# Designing a minibinder for a lytic murein transglycosylase

The target is a lytic murein transglycosylase from Enterobacterales.

Target sequence: MEHESSWQPGITNPIGAQGLGQFMPATTAWIGDLIPALADKAPLNPSWSLRAVVTFDHWLWQRVSAVNRCEQMAMTLSAYNGGLGWVQRDRRLAQQQGLDSERWFGNIERVNAGRGQVAWHENRHYSRRILTVLAPRYLTWGGASCVA

Starting binder: MVEEIRKGFKGALEALKEHKYKDKEERERVREDIKLLLDIMPIDDFVDDFVDTEMPKESEEEKEKEKKKVKKAYKEERKEFLEEVKKEEKK

Here is the predicted structure of the unmutated complex.
Amino acid sequence: MEHESSWQPGITNPIGAQGLGQFMPATTAWIGDLIPALADKAPLNPSWSLRAVVTFDHWLWQRVSAVNRCEQMAMTLSAYNGGLGWVQRDRRLAQQQGLDSERWFGNIERVNAGRGQVAWHENRHYSRRILTVLAPRYLTWGGASCVA
Amino acid sequence: MVEEIRKGFKGALEALKEHKYKDKEERERVREDIKLLLDIMPIDDFVDDFVDTEMPKESEEEKEKEKKKVKKAYKEERKEFLEEVKKEEKK
Repeated sequence: MEHESSWQPGITNPIGAQGLGQFMPATTAWIGDLIPALADKAPLNPSWSLRAVVTFDHWLWQRVSAVNRCEQMAMTLSAYNGGLGWVQRDRRLAQQQGLDSERWFGNIERVNAGRGQVAWHENRHYSRRILTVLAPRYLTWGGASCVA
Repeated sequence: MVEEIRKGFKGALEALKEHKYKDKEERERVREDIKLLLDIMPIDDFVDDFVDTEMPKESEEEKEKEKKKVKKAYKEERKEFLEEVKKEEKK
């Protein structure tokens, strides 16, 4: 499987994001502890992973704050890929640097509150590529593009 | 594997129906997120690795047949899931 794997968070992670949802073991544990319906913690099982993606994405959405839904979507995707904690730490740094902490693009996106350089770059590539390359393909589904 | 995929999409749809939103626009945006996340799932790599690991003694022809079957089922179930989500947008 060649080209499709270049989109996956686990491609560059030697300790292994797992399953269809590409959850790190620590993320799986955290999801299972927080969400009773996912307590069985089975990231290699497609049934669990598909349920987890839907529930975890919604959970993250409810916990990020943004000026509009498009910026919120970007933050949610970044949190899904790299962790909610890093989004919140980057938000605080952006605010300290005088950037707009309610906006992702051109603001929170630009700072790194302590993540390894490779992991930070991969996280920013993940979020931007999804929203600029993949999201336009789904405009006819009833969604709206975040990219102008 | 096919049965688990079907169960997964059914469970995902039920979870999605239970989620609460401020308004219709927010619901559509979050569901767009989910659609994008589903599109980037590494289904081909996952199925290949799973079949190769779980069917080590079967012939390459048998393994390839199973891989095609599972990938086809995934694509069909995902399409049906997305159609159901679209129907739910109307209430």

All structures and binding effects here are predicted by computation, and none is measured.

## Round 1

Problem: Binder V30 touches target H58 and W61, D33 sits by target D57, M73 and L77, and F46 meets target G19, L20 and P46. How do V30T, D33V and F46M compare with the starting reference?

Solution: The variant underperforms badly in silico and is dropped. No reliable pose emerges, so the cause is unclear.

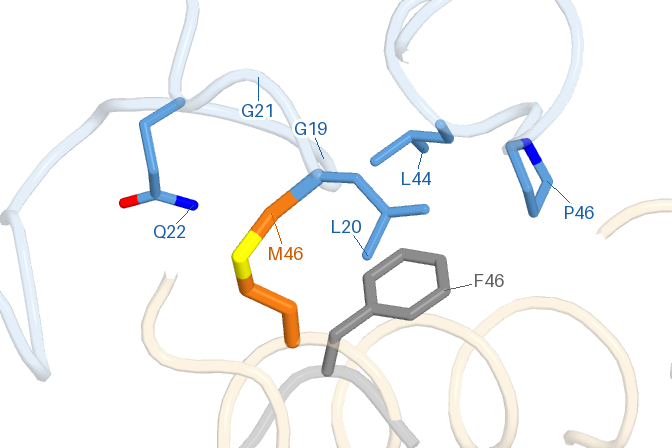
F46M near target G19, L20 and P46, with the old side chain gray, the new one orange and target residues blue. In every panel, a dashed line is a polar contact in that particular model; a bond that most other predictions lack is treated as absent in the text.

## Round 2

Problem: Binder F9 contacts target L50, I43 contacts target L20, and D45 has no stable partner. What do F9L, I43L and D45E do?

Solution: Though conservative, these substitutions underperform severely in silico and are discarded. The placement is too uncertain to explain why.

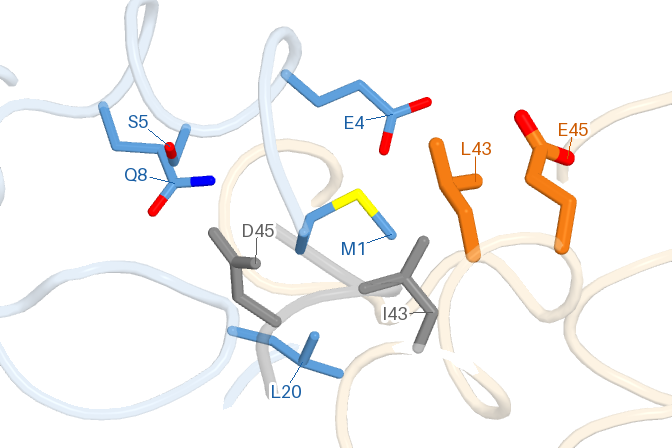
D45E and I43L overlaid on the earlier pose, near target E4, Q8 and L20.

## Round 3

Problem: Binder F9 rests against target L50, E26 against target R69, and K35 against target Y138 and W141. What follows from F9Y, E26R and K35L?

Solution: The variant roughly ties in silico, so the reference stays. Y9 keeps target L50, while R26 and L35 lack steady partners, suggesting their old contacts contribute little here.

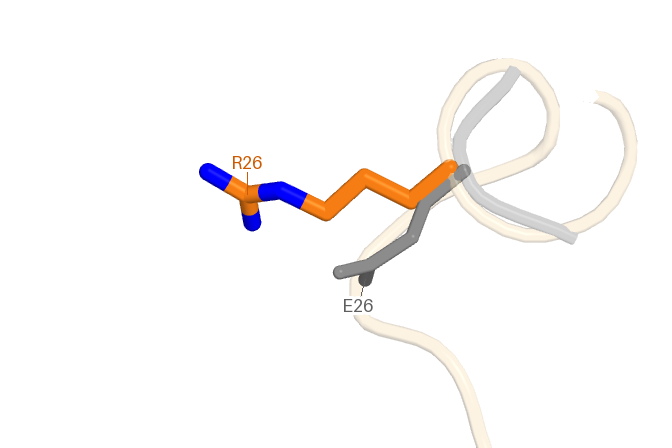
E26R, with the old binder overlaid on the new pose and no target residue near enough to draw.

## Round 4

Problem: Binder R29 touches target W61 and R69, D33 lies near target D57, M73 and L77, and M41 meets target L20, L50 and V53. How do R29W, D33L and M41I fare?

Solution: Together they outperform in silico and become the reference. W29 adds target C70, M73, Y138 and W141, L33 adds target T76, and I41 keeps only target L20. Covering nonpolar surface and removing a negative charge beside target D57 probably help, though neither effect is isolated.

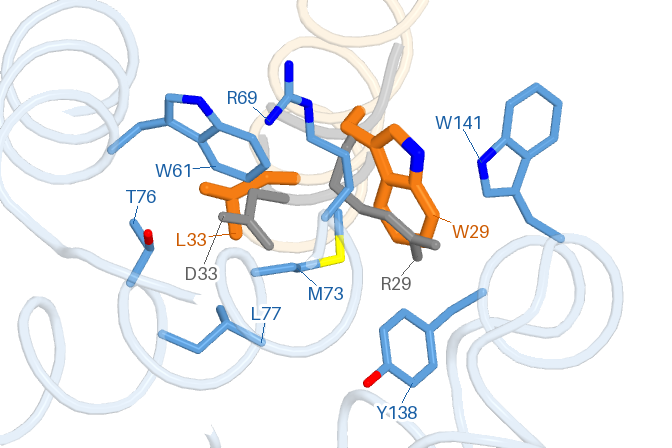
R29W and D33L among target W61, R69, M73, L77 and W141.

## Round 5

Problem: Binder W29 covers the target patch around W61 and M73, and L33 meets target D57, M73, T76 and L77. What about W29R with L33F?

Solution: The pair underperforms in silico and is set aside. R29 retains only target W61, which F33 also reaches, and binder D23 loses its salt bridge to target R69. Losing the broad indole ring is a plausible cause.

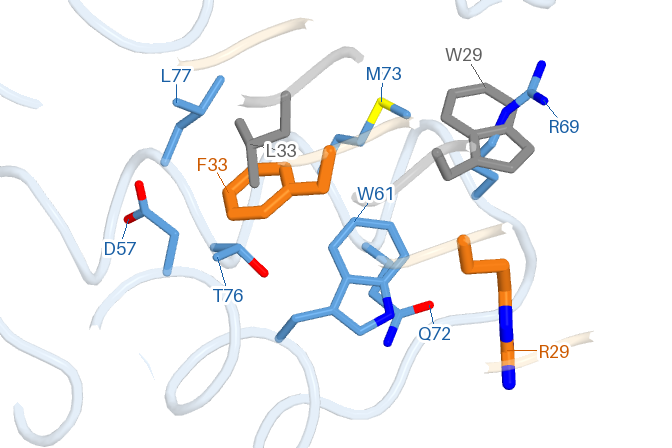
L33F and W29R near target D57, W61, R69 and M73.

## Round 6

Problem: Binder K20 hydrogen-bonds through its backbone to target H58, and F46 touches target G19, L20, L44 and P46. What comes of K20R and F46W?

Solution: Performance in silico is about level, and the reference stands. R20 keeps the bond, as expected of a backbone interaction, while the larger W46 retains only target L20 and P46.

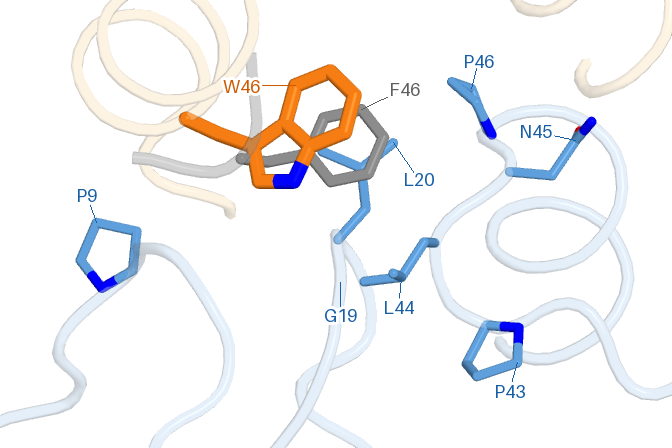
F46W near target G19, L20, L44 and P46.

## Round 7

Problem: Binder A12 faces target L50 and V54, and E28 grazes target W141. What happens with A12W and E28W?

Solution: This variant underperforms by a wide margin in silico and is dropped. W12 keeps the same partners and W28 meets target R69 and W141, but the binder shifts, and its H19 and K20 lose target H58. The added bulk may push it out of position.

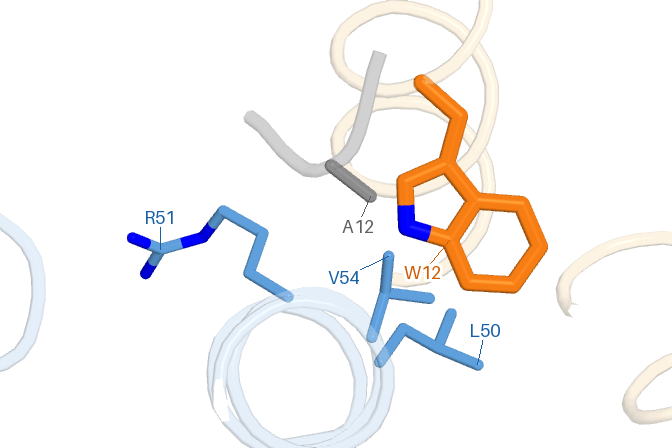
A12W beside target L50, R51 and V54.

## Round 8

Problem: Binder D23 forms a salt bridge with target R69, E26 touches that arginine and hydrogen-bonds to target W61, and V30 meets target H58 and W61. How do D23E, E26P and V30L perform?

Solution: They underperform in silico, leaving the reference in place. L30 keeps its partners, but E23 has no steady contact and P26 only brushes target R69. Proline lacks the hydrogen-bonding side chain and may also disturb the helix.

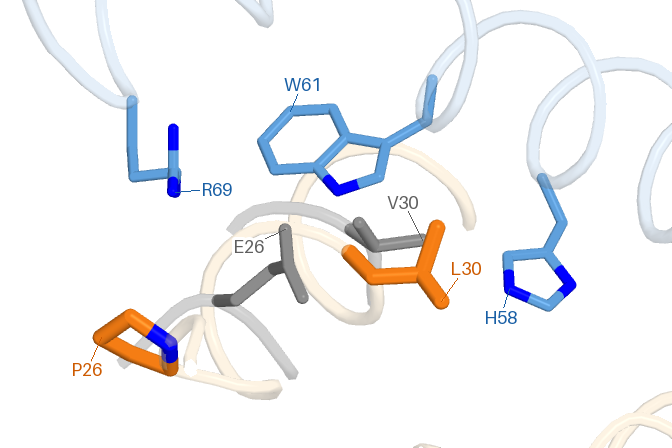
V30L and E26P near target H58, W61 and R69.

## Round 9

Problem: Binder K7 skims target S47, E26 hydrogen-bonds to target W61, and L33 touches target D57, M73, T76 and L77. What results from K7I, E26V and L33I?

Solution: In silico, the trio underperforms heavily and is not kept. I7 rests against target S47, V26 touches target W61 without the bond, and I33 trades target L77 for W61. Beta-branched side chains may suit this second helix poorly at 26 and 33.

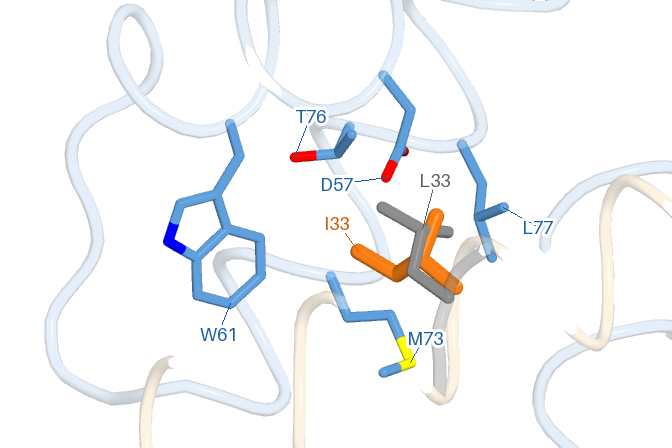
L33I among target D57, W61, M73, T76 and L77.

## Round 10

Problem: Binder E26 engages target W61 and R69, and L36 lies against target I130, L134 and A135. What do E26L and L36F bring?

Solution: They underperform sharply in silico and are discarded. Without a trustworthy pose, crowding by F36 or a lost hydrogen bond at 26 remains a guess.

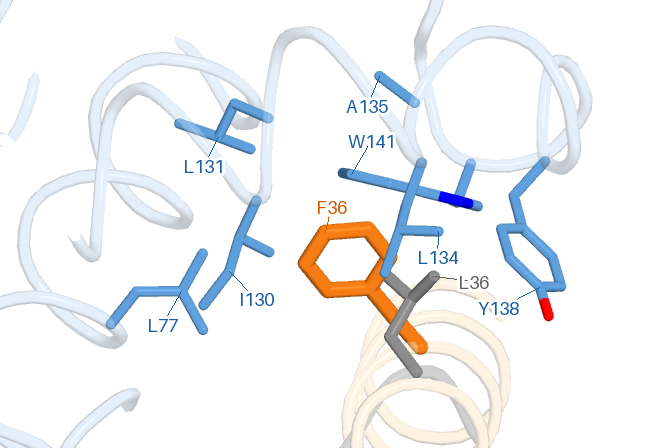
L36F near target I130, L134, A135 and Y138.

## Round 11

Problem: Binder K7 grazes target S47, E32 forms a salt bridge with target R137, and D39 has no steady partner. How do K7E, E32K and D39L compare?

Solution: The variant outperforms in silico and takes over as the reference. L39 meets target Y138 and W141, while E7 and K32 make only glancing contacts. Leucine against these aromatic rings may outweigh the lost salt bridges of binder E32 and D23.

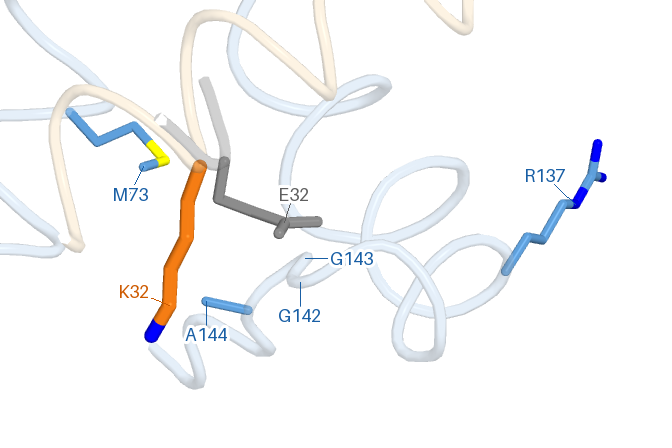
E32K near target M73, R137, G142 and G143.

## Round 12

Problem: Binder E4 contacts target N45, P46 and S47, H19 contacts target V54 and H58, and L82 contacts target W141. What is the effect of E4D, H19L and L82F?

Solution: The result is a near draw in silico, so the reference remains. D4 keeps target P46, L19 keeps target H58, and F82 has no stable partner. New contacts from binder L37 and I40 to target Y80 and Y126 may compensate.

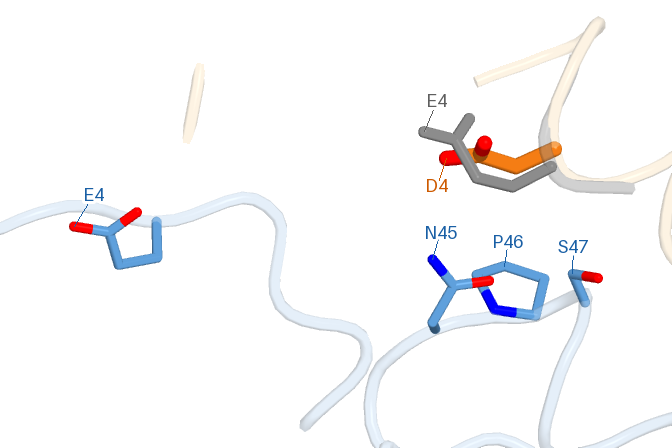
E4D near target N45, P46 and S47.

## Round 13

Problem: Binder E26 hydrogen-bonds to target W61, and L37 touches target V53, D57 and L77. How do E26D and L37T fare?

Solution: Both are carried forward, as the pair outperforms the reference in silico. D26 keeps the bond and adds a salt bridge to target R69, while T37 hydrogen-bonds to target D57 and touches target Y80. Both plausibly give charged target groups a better partner.

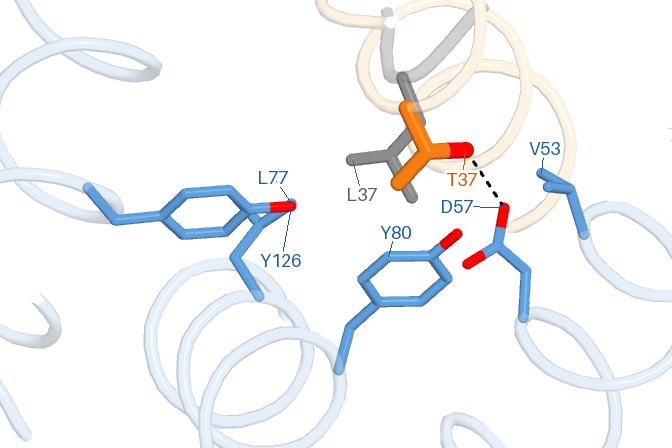
L37T among target V53, D57, L77 and Y80.

## Round 14

Problem: Binder I5 touches target P46, and L38 touches target V53. What changes with I5M and L38Y?

Solution: The variant about matches the reference in silico and is not adopted. M5 keeps target P46, while Y38 spans target L50, V53 and V54 and hydrogen-bonds to the target backbone. The contacts do not explain why this brings no gain.

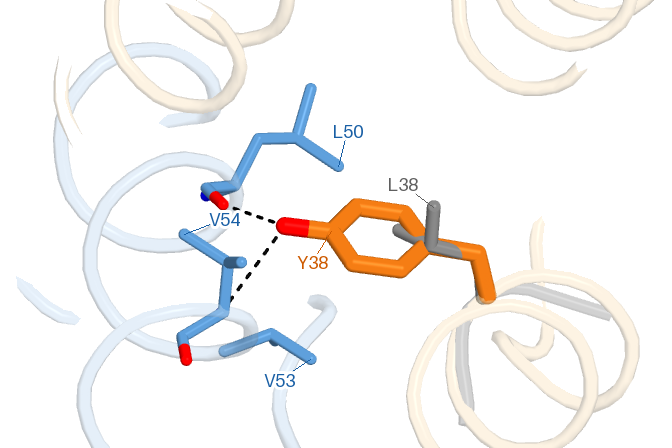
L38Y beside target L50, V53 and V54.

## Round 15

Problem: Binder I5 rests against target P46, D26 links target W61 and R69, and K75 has no steady partner. What follows from I5R, D26E and K75F?

Solution: The set underperforms greatly in silico and is dropped. Neither R5 nor F75 has a stable partner, and E26 hydrogen-bonds to target H58, giving up the salt bridge. Earlier references tolerate E26, so lost nonpolar contact at 5 may also matter.

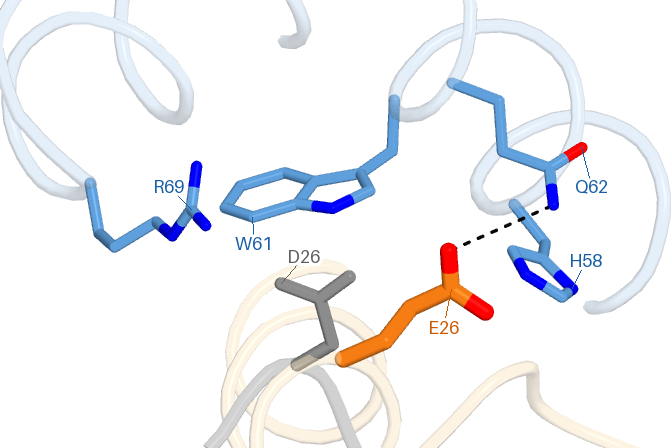
D26E near target H58, W61, Q62 and R69.

## Round 16

Problem: Binder A15 brushes target T55, I40 meets target Y126, I130 and L134, and I41 meets target L20. How do A15I, I40A and I41M perform?

Solution: They outperform in silico and become the reference. I15 reaches target R51 and V54, A40 keeps only target I130, and M41 regains target L50 and V53. The smaller alanine may let its neighbors settle closer, but individual contributions are unresolved.

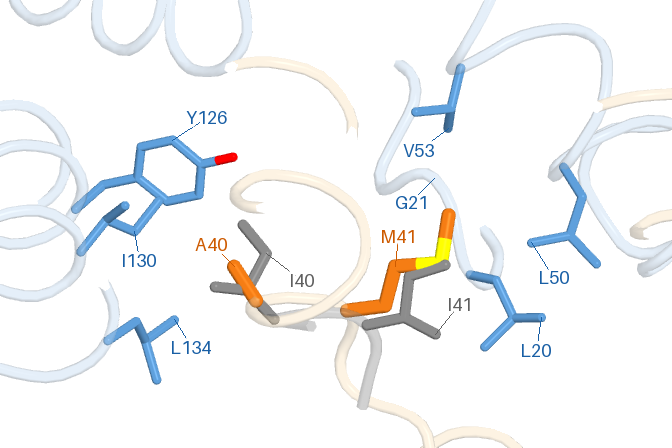
I40A and I41M near target L20, L50, V53 and I130.

## What the predictions favor

The best design comes from round 16 and far outperforms the start in silico, with a confidently predicted interface. It carries K7E, A15I, E26D, R29W, E32K, D33L, L37T, D39L and I40A.

Final binder: MVEEIREGFKGALEILKEHKYKDKEDREWVRKLIKLTLLAMPIDDFVDDFVDTEMPKESEEEKEKEKKKVKKAYKEERKEFLEEVKKEEKK

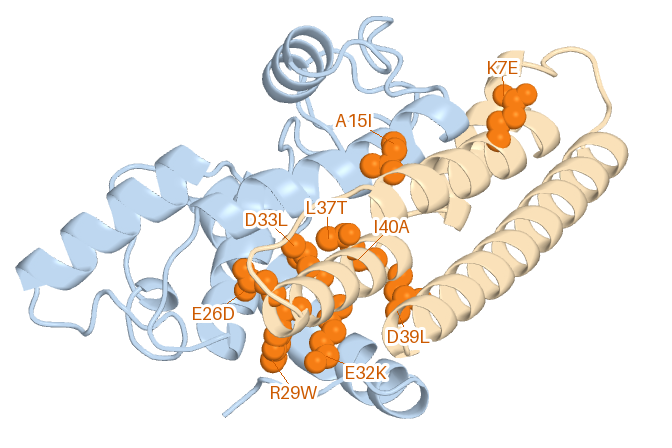
The final complex, with the target pale blue, the binder pale orange and side chains that differ from the start as orange spheres.

The predictions favor a largely nonpolar face on the binder's second helix: tryptophan at 29 and leucine at 33 over target W61 and M73, leucine at 36 against target I130 and L134, and leucine at 39 against target Y138. Binder I15 and M41 extend this cover to target V54, L20 and L50, and F46 lies against target P46. Favored polar partners are aspartate at 26 for target W61 and R69, threonine at 37 for target D57, and the backbone at 20 for target H58.

The predictions argue against an acid at 33 beside target D57, bulky rings at 12 or 36, nonpolar residues at 26 and arginine at 5. Since every round combines substitutions, these preferences remain inferences.